Scientist: Our starting design is a 94-residue minibinder against a GAF domain-containing protein from Actinomycetes.

Target: MRLSEVEERVRRDVGVRLFTVLAWLPGRRVLHRAHSSHPEQYPVGGEKSVEVAADWLERCIVAREPYFGPDEASVREVFADHRLIAELGCGSVINVPVVGDSGALGVLNLLDAPGAYRRSQVPRVQELAVLAAPALGELVQRIDRPEEEPTP

Starting design: RRRRGRIDFSSFRPEHLRVIRELQPELAAGLRERLGAVGKPETAERIIAVLVAPDYSRRELDRLLAAVADDLDAPFWVTMNRFEAAVNRAARAQ

Here is the predicted structure of the unmutated complex.
Amino acid sequence: MRLSEVEERVRRDVGVRLFTVLAWLPGRRVLHRAHSSHPEQYPVGGEKSVEVAADWLERCIVAREPYFGPDEASVREVFADHRLIAELGCGSVINVPVVGDSGALGVLNLLDAPGAYRRSQVPRVQELAVLAAPALGELVQRIDRPEEEPTP
Amino acid sequence: RRRRGRIDFSSFRPEHLRVIRELQPELAAGLRERLGAVGKPETAERIIAVLVAPDYSRRELDRLLAAVADDLDAPFWVTMNRFEAAVNRAARAQ
Repeated sequence: MRLSEVEERVRRDVGVRLFTVLAWLPGRRVLHRAHSSHPEQYPVGGEKSVEVAADWLERCIVAREPYFGPDEASVREVFADHRLIAELGCGSVINVPVVGDSGALGVLNLLDAPGAYRRSQVPRVQELAVLAAPALGELVQRIDRPEEEPTP
Repeated sequence: RRRRGRIDFSSFRPEHLRVIRELQPELAAGLRERLGAVGKPETAERIIAVLVAPDYSRRELDRLLAAVADDLDAPFWVTMNRFEAAVNRAARAQ
């Protein structure tokens, strides 16, 4: 399913104010923004190293576990740019790994107003995340090329 | 000699480099203003040095920004997100 169609499903079934999809690029060890509901503030193609949000990202990527953050403090725990998130009216988060055959392909990030999400919504988001796997798998194969080491 | 994970800005195409060079002074000014206002001018200069380094390191920049994330506001993060996307676009065009 195209990532824009996944966003439409997420908005319909769960609700979302800020929706992004990050691709995990293991060869380059970065998260690459594959999709954004707010391309002016969160352009496609932006990348973050794993050090910025190591604990929850390694939880989502390595352990393939979701993250549920009901409030602004939970958002600050995960996102260094939490003040931009708050400016967009967001203060609760659901992060769900997208899992492929060889491991995590990326993460869906759903953000909405403080208190907007319930933990009971996480399973529905996990079901929707499965729909993103083909598009993310194709993207990762296309753009995950390890950086070349220097040659003499 | 090139370190893994570093980006040499001098190797980028002129059109991509122009965008990066336009965003760097804006980010530098933003860091000085915001961190200076909270008594962290030396931290601002440390981050700027990484931001403009010929062998730019996204990893080191991200680490330093995370340490002062609470001191940076929405307009700064919008420009930073644009800079990150511009650098990645330029690197992929090589």

How does it sit?

Colleague: Mainly on its fourth and fifth helices. Binder R59 pairs with target E51, D62 and D70 make hydrogen bonds, and A74, W77 and V78 gather around target L84. All structures and outcomes here are computed predictions about the interface, not measurements.

Scientist: First step, E84Q: is binding up, down or flat?

Colleague: Predicted flat, so we keep the start. The binder's glutamate only grazes target G45 through K48, and glutamine grazes E47, so little seems at stake in this pose.

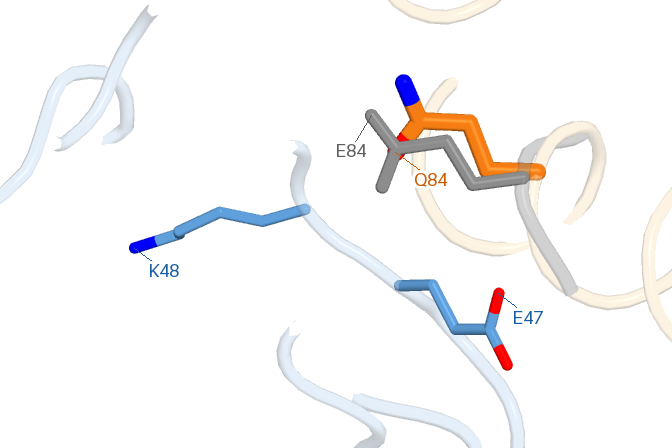
E84Q near target E47 and K48, with the old side chain gray, the new one orange and target residues blue. Only one of the repeated predictions is pictured each time, with dashes for its possible hydrogen bonds; the text follows the consensus of the predictions, so the two can differ.

Scientist: Can I order A74R without worrying about losing binding?

Colleague: No, predicted binding drops sharply. The alanine nestles against target L84 and E87, whereas arginine yields no reliable complex. It may simply be too large.

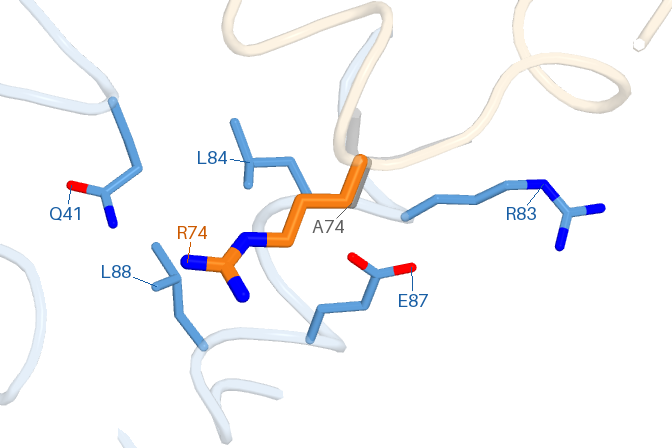
A74R with target R83, L84 and E87.

Scientist: With A74K, should we expect improvement?

Colleague: No, expect a steep decline, again without a dependable placement. Target E87 might seem to invite a positive charge, but both long side chains suggest this spot lacks room.

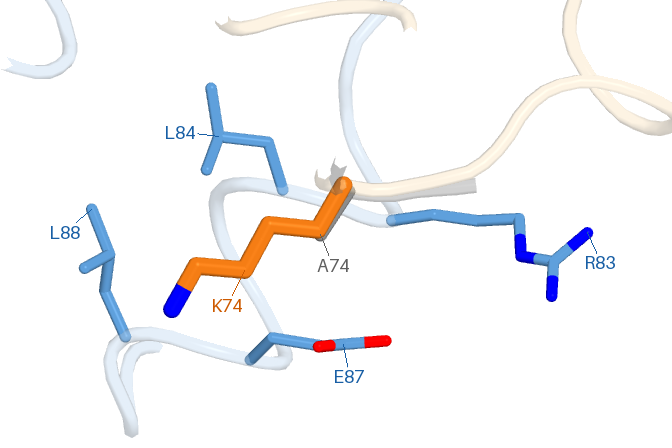
A74K with target L84, E87 and L88.

Scientist: Is binding preserved with L72M?

Colleague: Preserved and improved in the prediction, making this the running best. The loop leucine only brushes target R83, while methionine's backbone hydrogen-bonds to it. Perhaps the more flexible side chain lets the loop settle.

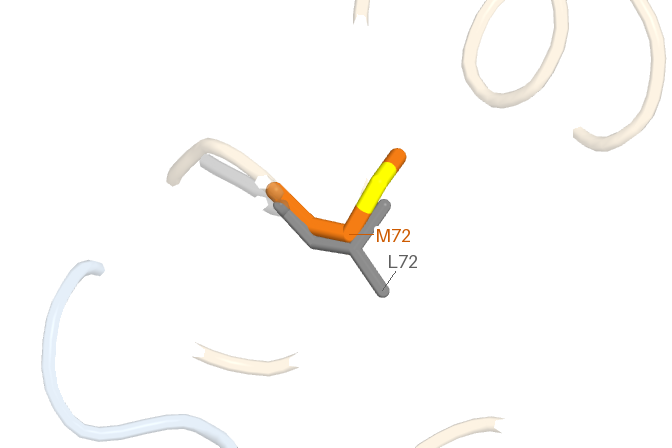
L72M, with no target residue close enough to draw.

Scientist: Would N81Q bind better or worse than the running best?

Colleague: Much worse, as modelled. This fifth-helix asparagine hydrogen-bonds to the backbone of target Q41. The longer glutamine bonds to target R33 and D81 instead, and binder N88 loses its bond to target R28. The shorter reach apparently fits better.

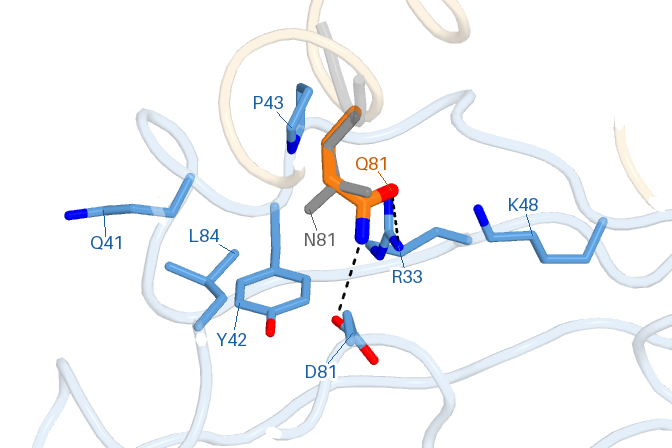
N81Q with target R33, Q41, Y42 and D81.

Scientist: Does A85I reduce affinity?

Colleague: Yes, predicted affinity falls steeply. Alanine rests against target P43. Isoleucine also reaches G45, but binder R58 loses its salt bridge to target E47. The branched side chain may nudge the helices out of place.

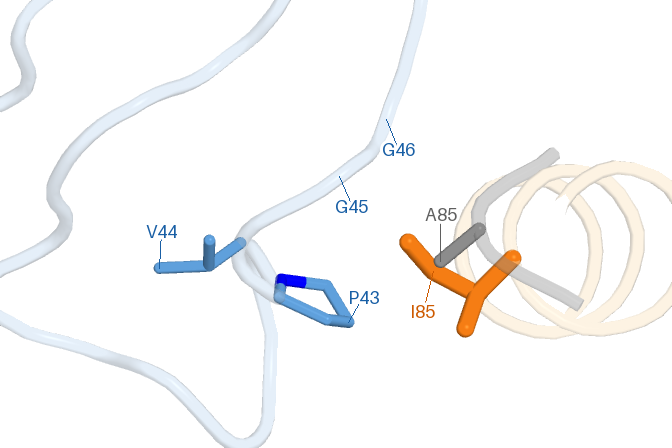
A85I with target P43 and G45.

Scientist: After E84H, up, down or flat?

Colleague: Far down, computationally. In the running best, binder E84 now forms a salt bridge with target K48. Histidine loses it, the binder shifts, and M72 and N88 lose hydrogen bonds. The negative charge seems valuable once it has a partner.

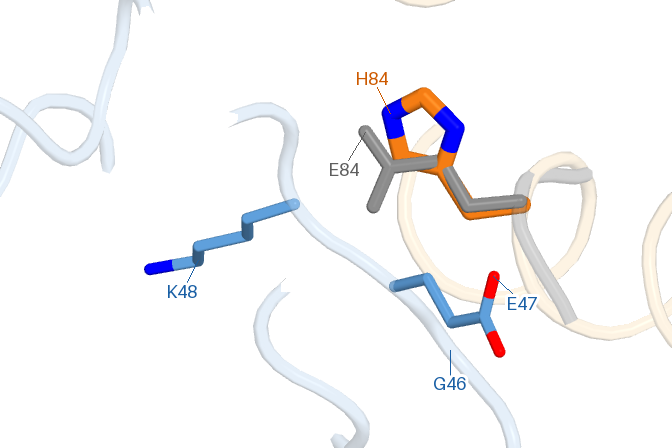
E84H with target G46, E47 and K48.

Scientist: Can I safely order R59T, N81G and E84K together?

Colleague: No, expect a large loss, with no trustworthy pose. The original side chains hold salt bridges to target E51 and K48 and a hydrogen bond to Q41. All are replaced at once, so no single change can be blamed.

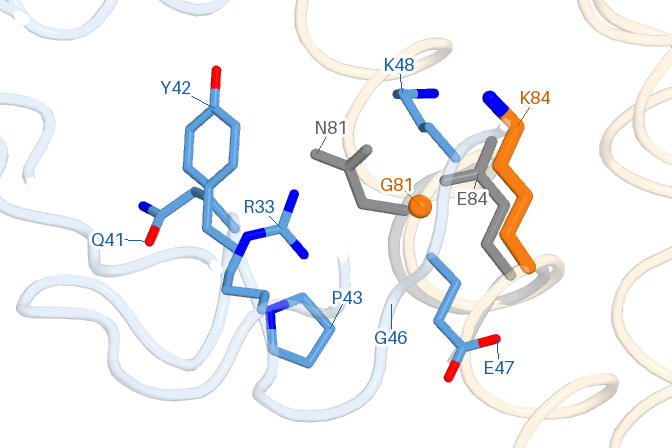
N81G and E84K laid onto the earlier pose, near target Q41 and K48.

Scientist: If we introduce R58Q, should the binder improve?

Colleague: Yes, improvement is expected, and it becomes the running best. This fourth-helix arginine pairs with target E47 but also lies near positively charged target R28. Neutral glutamine still touches E47. Relief from repulsion may outweigh losing the salt bridge and hydrogen bonds from binder D62 and N88.

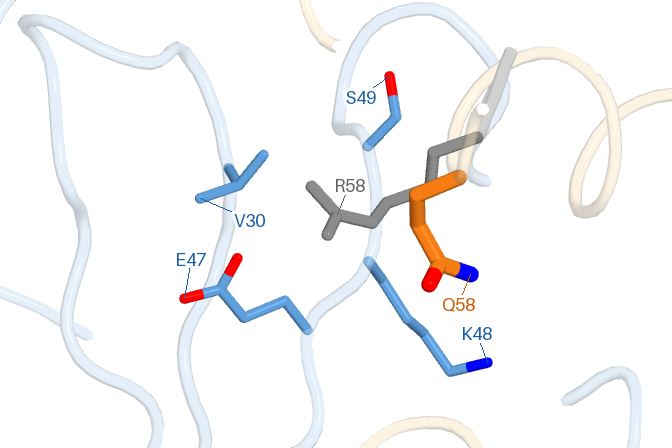
R58Q with target E47, K48 and S49.

Scientist: Is binding preserved with R2L, K40H and R89E together?

Colleague: It is predicted to improve, so all three join the running best. Binder R2 and R89 only skim the target, and none of the replacements makes lasting contact. However, the pose shifts, and binder R6, in the N-terminal loop, now bonds to target R76's backbone and lies against V78 and F79. That may explain the gain, though we cannot credit any one change.

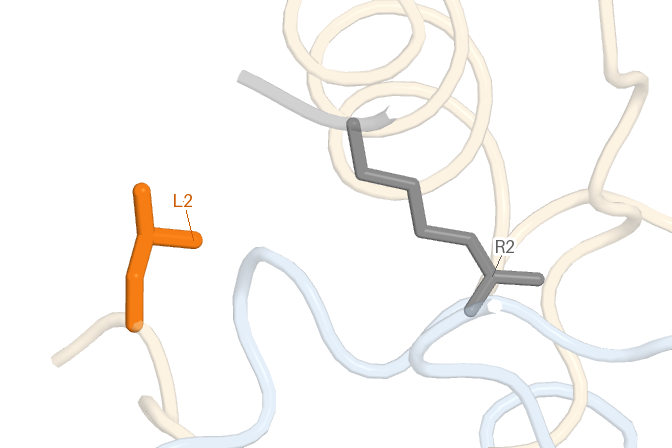
R2L, with the old binder laid onto the new pose and no target residue close enough to draw.

Scientist: Would R82L bind better or worse?

Colleague: Far worse in the prediction, with no convincing placement. This fifth-helix arginine grips target E40 through a salt bridge and a hydrogen bond to its backbone. Leucine's side chain can supply neither.

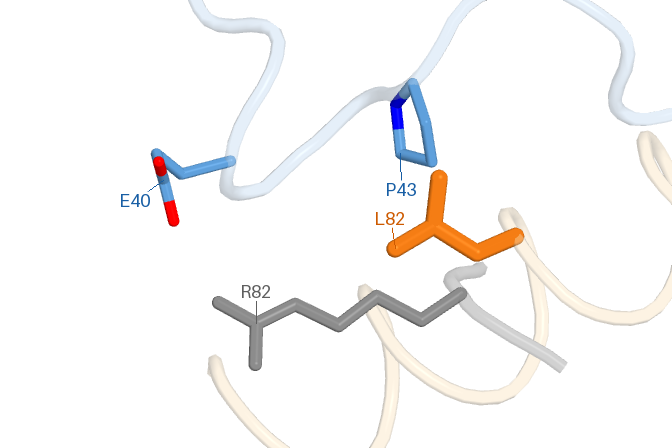
R82L laid onto the earlier pose, near target E40 and P43.

Scientist: Does E84M reduce affinity?

Colleague: Yes, modelled affinity decreases greatly. Methionine gives up the salt bridge to target K48 and merely brushes G45 and G46, while binder I7 and D8 lose contacts too. As with histidine, the missing charge is a likely cause.

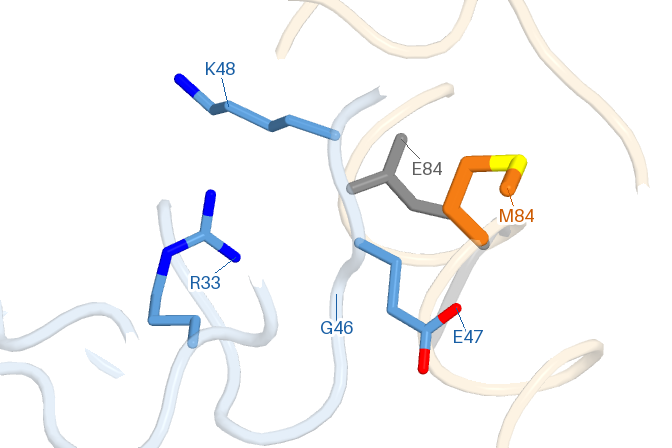
E84M with target G46, E47 and K48.

Scientist: And I7Y: up, down or flat?

Colleague: Predicted sharply down. The loop isoleucine tucks against target W56, V78 and F79, with backbone hydrogen bonds to V78 and A80. Tyrosine only grazes target K48 in a shifted pose, and binder R6 loses contacts. The larger, polar-tipped ring probably fits this hydrophobic patch poorly.

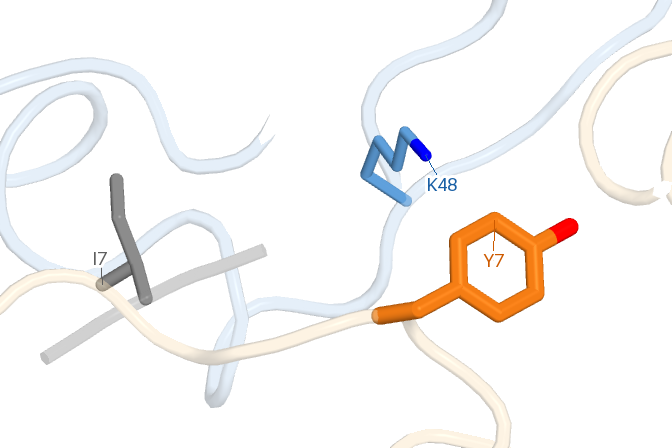
I7Y near target K48, with the old binder laid onto the new pose.

Scientist: Can I order R6Q, R59M and A74P together without losing binding?

Colleague: No, binding likely drops a long way. Q6 leaves the target, M59 cannot form the salt bridge to target E51, and P74 still touches target L84 and E87. The pose shifts and binder I7 loses contacts, but the individual effects are inseparable.

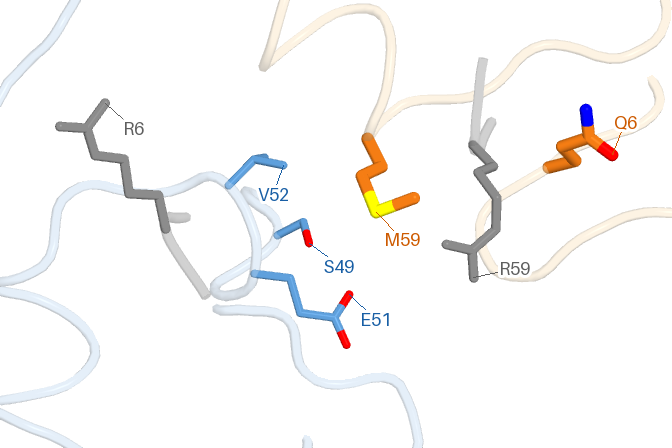
R6Q and R59M near target S49, E51 and V52, with the old binder laid onto the new pose.

Scientist: Should we expect H16R to help?

Colleague: No, expect a large decline. The first-helix histidine hardly reaches target E47, and arginine finds no stable partner. The pose shifts and binder R6 loses its hold, which the local contacts don't explain.

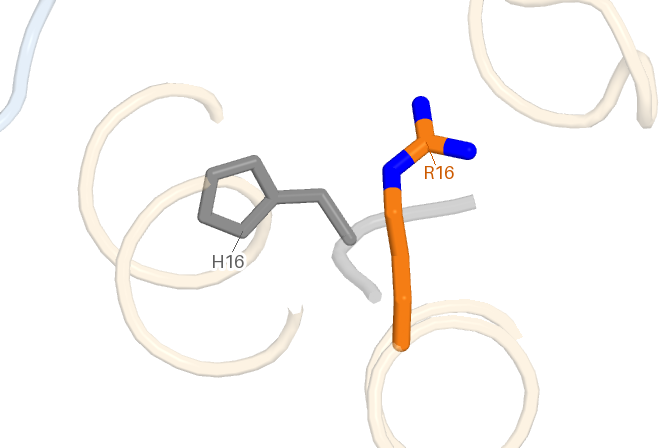
H16R, with the old binder laid onto the new pose and no target residue close enough to draw.

Scientist: Is binding preserved with D71S?

Colleague: No, it's predicted to be reduced. At the end of the fourth helix, aspartate and serine both just brush target R83. The binder moves, gaining contacts along that helix but losing R6's, so the effect seems indirect.

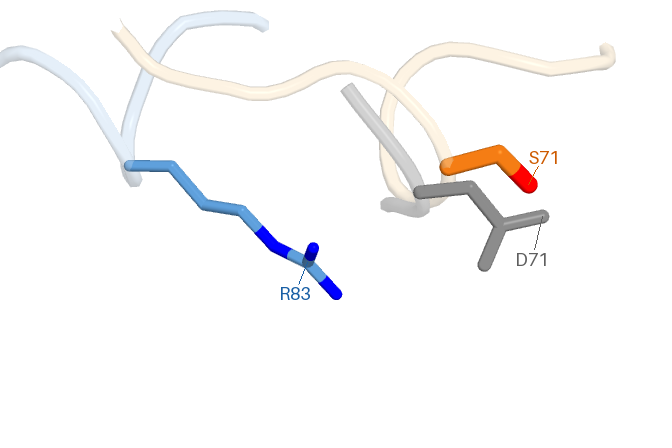
D71S beside target R83.

Scientist: Would R6M bind better or worse?

Colleague: Much worse, as computed. Arginine's bond to target R76's backbone disappears. Methionine instead touches target V52 and A80 and bonds through its backbone to K48, while binder I7 loses its hold on W56 and V78. Arginine may keep this loop aligned.

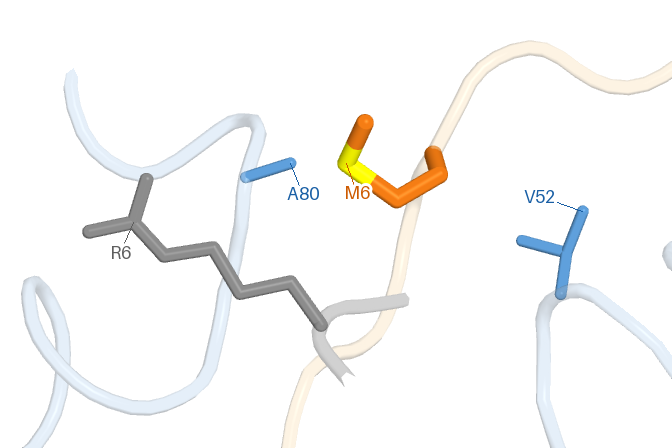
R6M near target V52 and A80, with the old binder laid onto the new pose.

Scientist: Does D73K reduce affinity?

Colleague: Yes, predicted affinity drops heavily, and no credible pose emerges. The loop aspartate only skims target R83. Lysine could repel that arginine, though so light a contact leaves the cause uncertain.

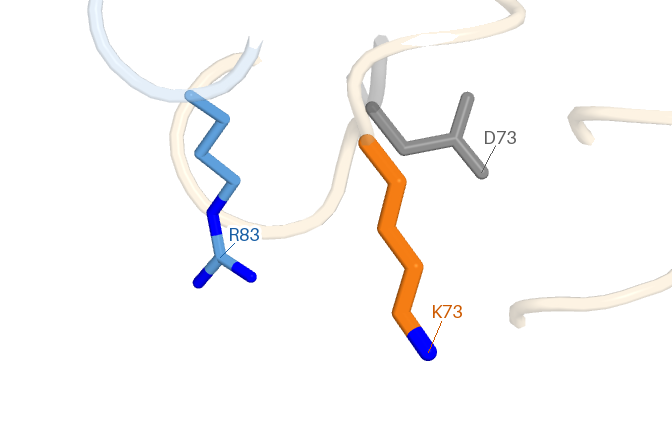
D73K beside target R83.

Scientist: Which design is best overall?

Colleague: The one carrying R2L, K40H, R58Q, L72M and R89E. It is predicted to bind far better than the start, with a confidently modelled interface.

Final design: RLRRGRIDFSSFRPEHLRVIRELQPELAAGLRERLGAVGHPETAERIIAVLVAPDYSQRELDRLLAAVADDMDAPFWVTMNRFEAAVNEAARAQ

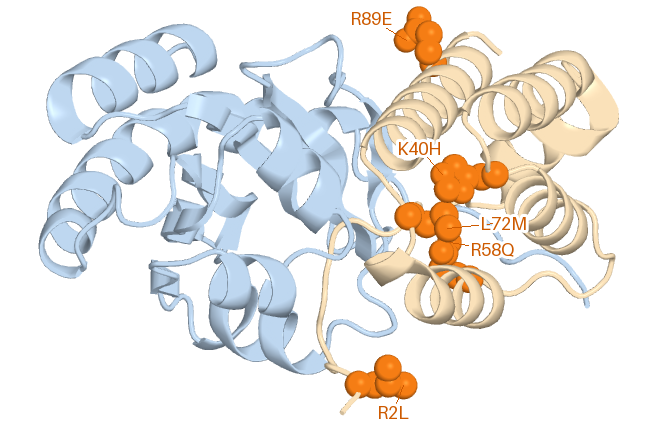
The final complex, with the target pale blue, the binder pale orange and side chains that differ from the start as orange spheres.

Scientist: So what does this target want from a binder?

Colleague: The predictions favor an N-terminal loop working alongside the two helices. In that loop, they favor arginine at 6 to reach target R76's backbone and isoleucine at 7 against target W56, V78 and F79. Binder F9 and S11 add backbone bonds to target S49 and E47.

On the helices, they favor R82 opposite target E40, E84 opposite target K48, the short amide of N81, neutral glutamine at 58 and small alanines at 74 and 85, with methionine in the connecting loop at 72. Binder R59, D62, D70, W77, V78 and N88 also carry the interface, though none is tested alone.

They argue against bulk at binder positions 7, 74 and 85, breaking the established salt bridges at 82 and 84, and lysine at 73. Even lightly contacting residues such as binder H16 and D71 deserve caution, since changing them can dislodge the N-terminal loop.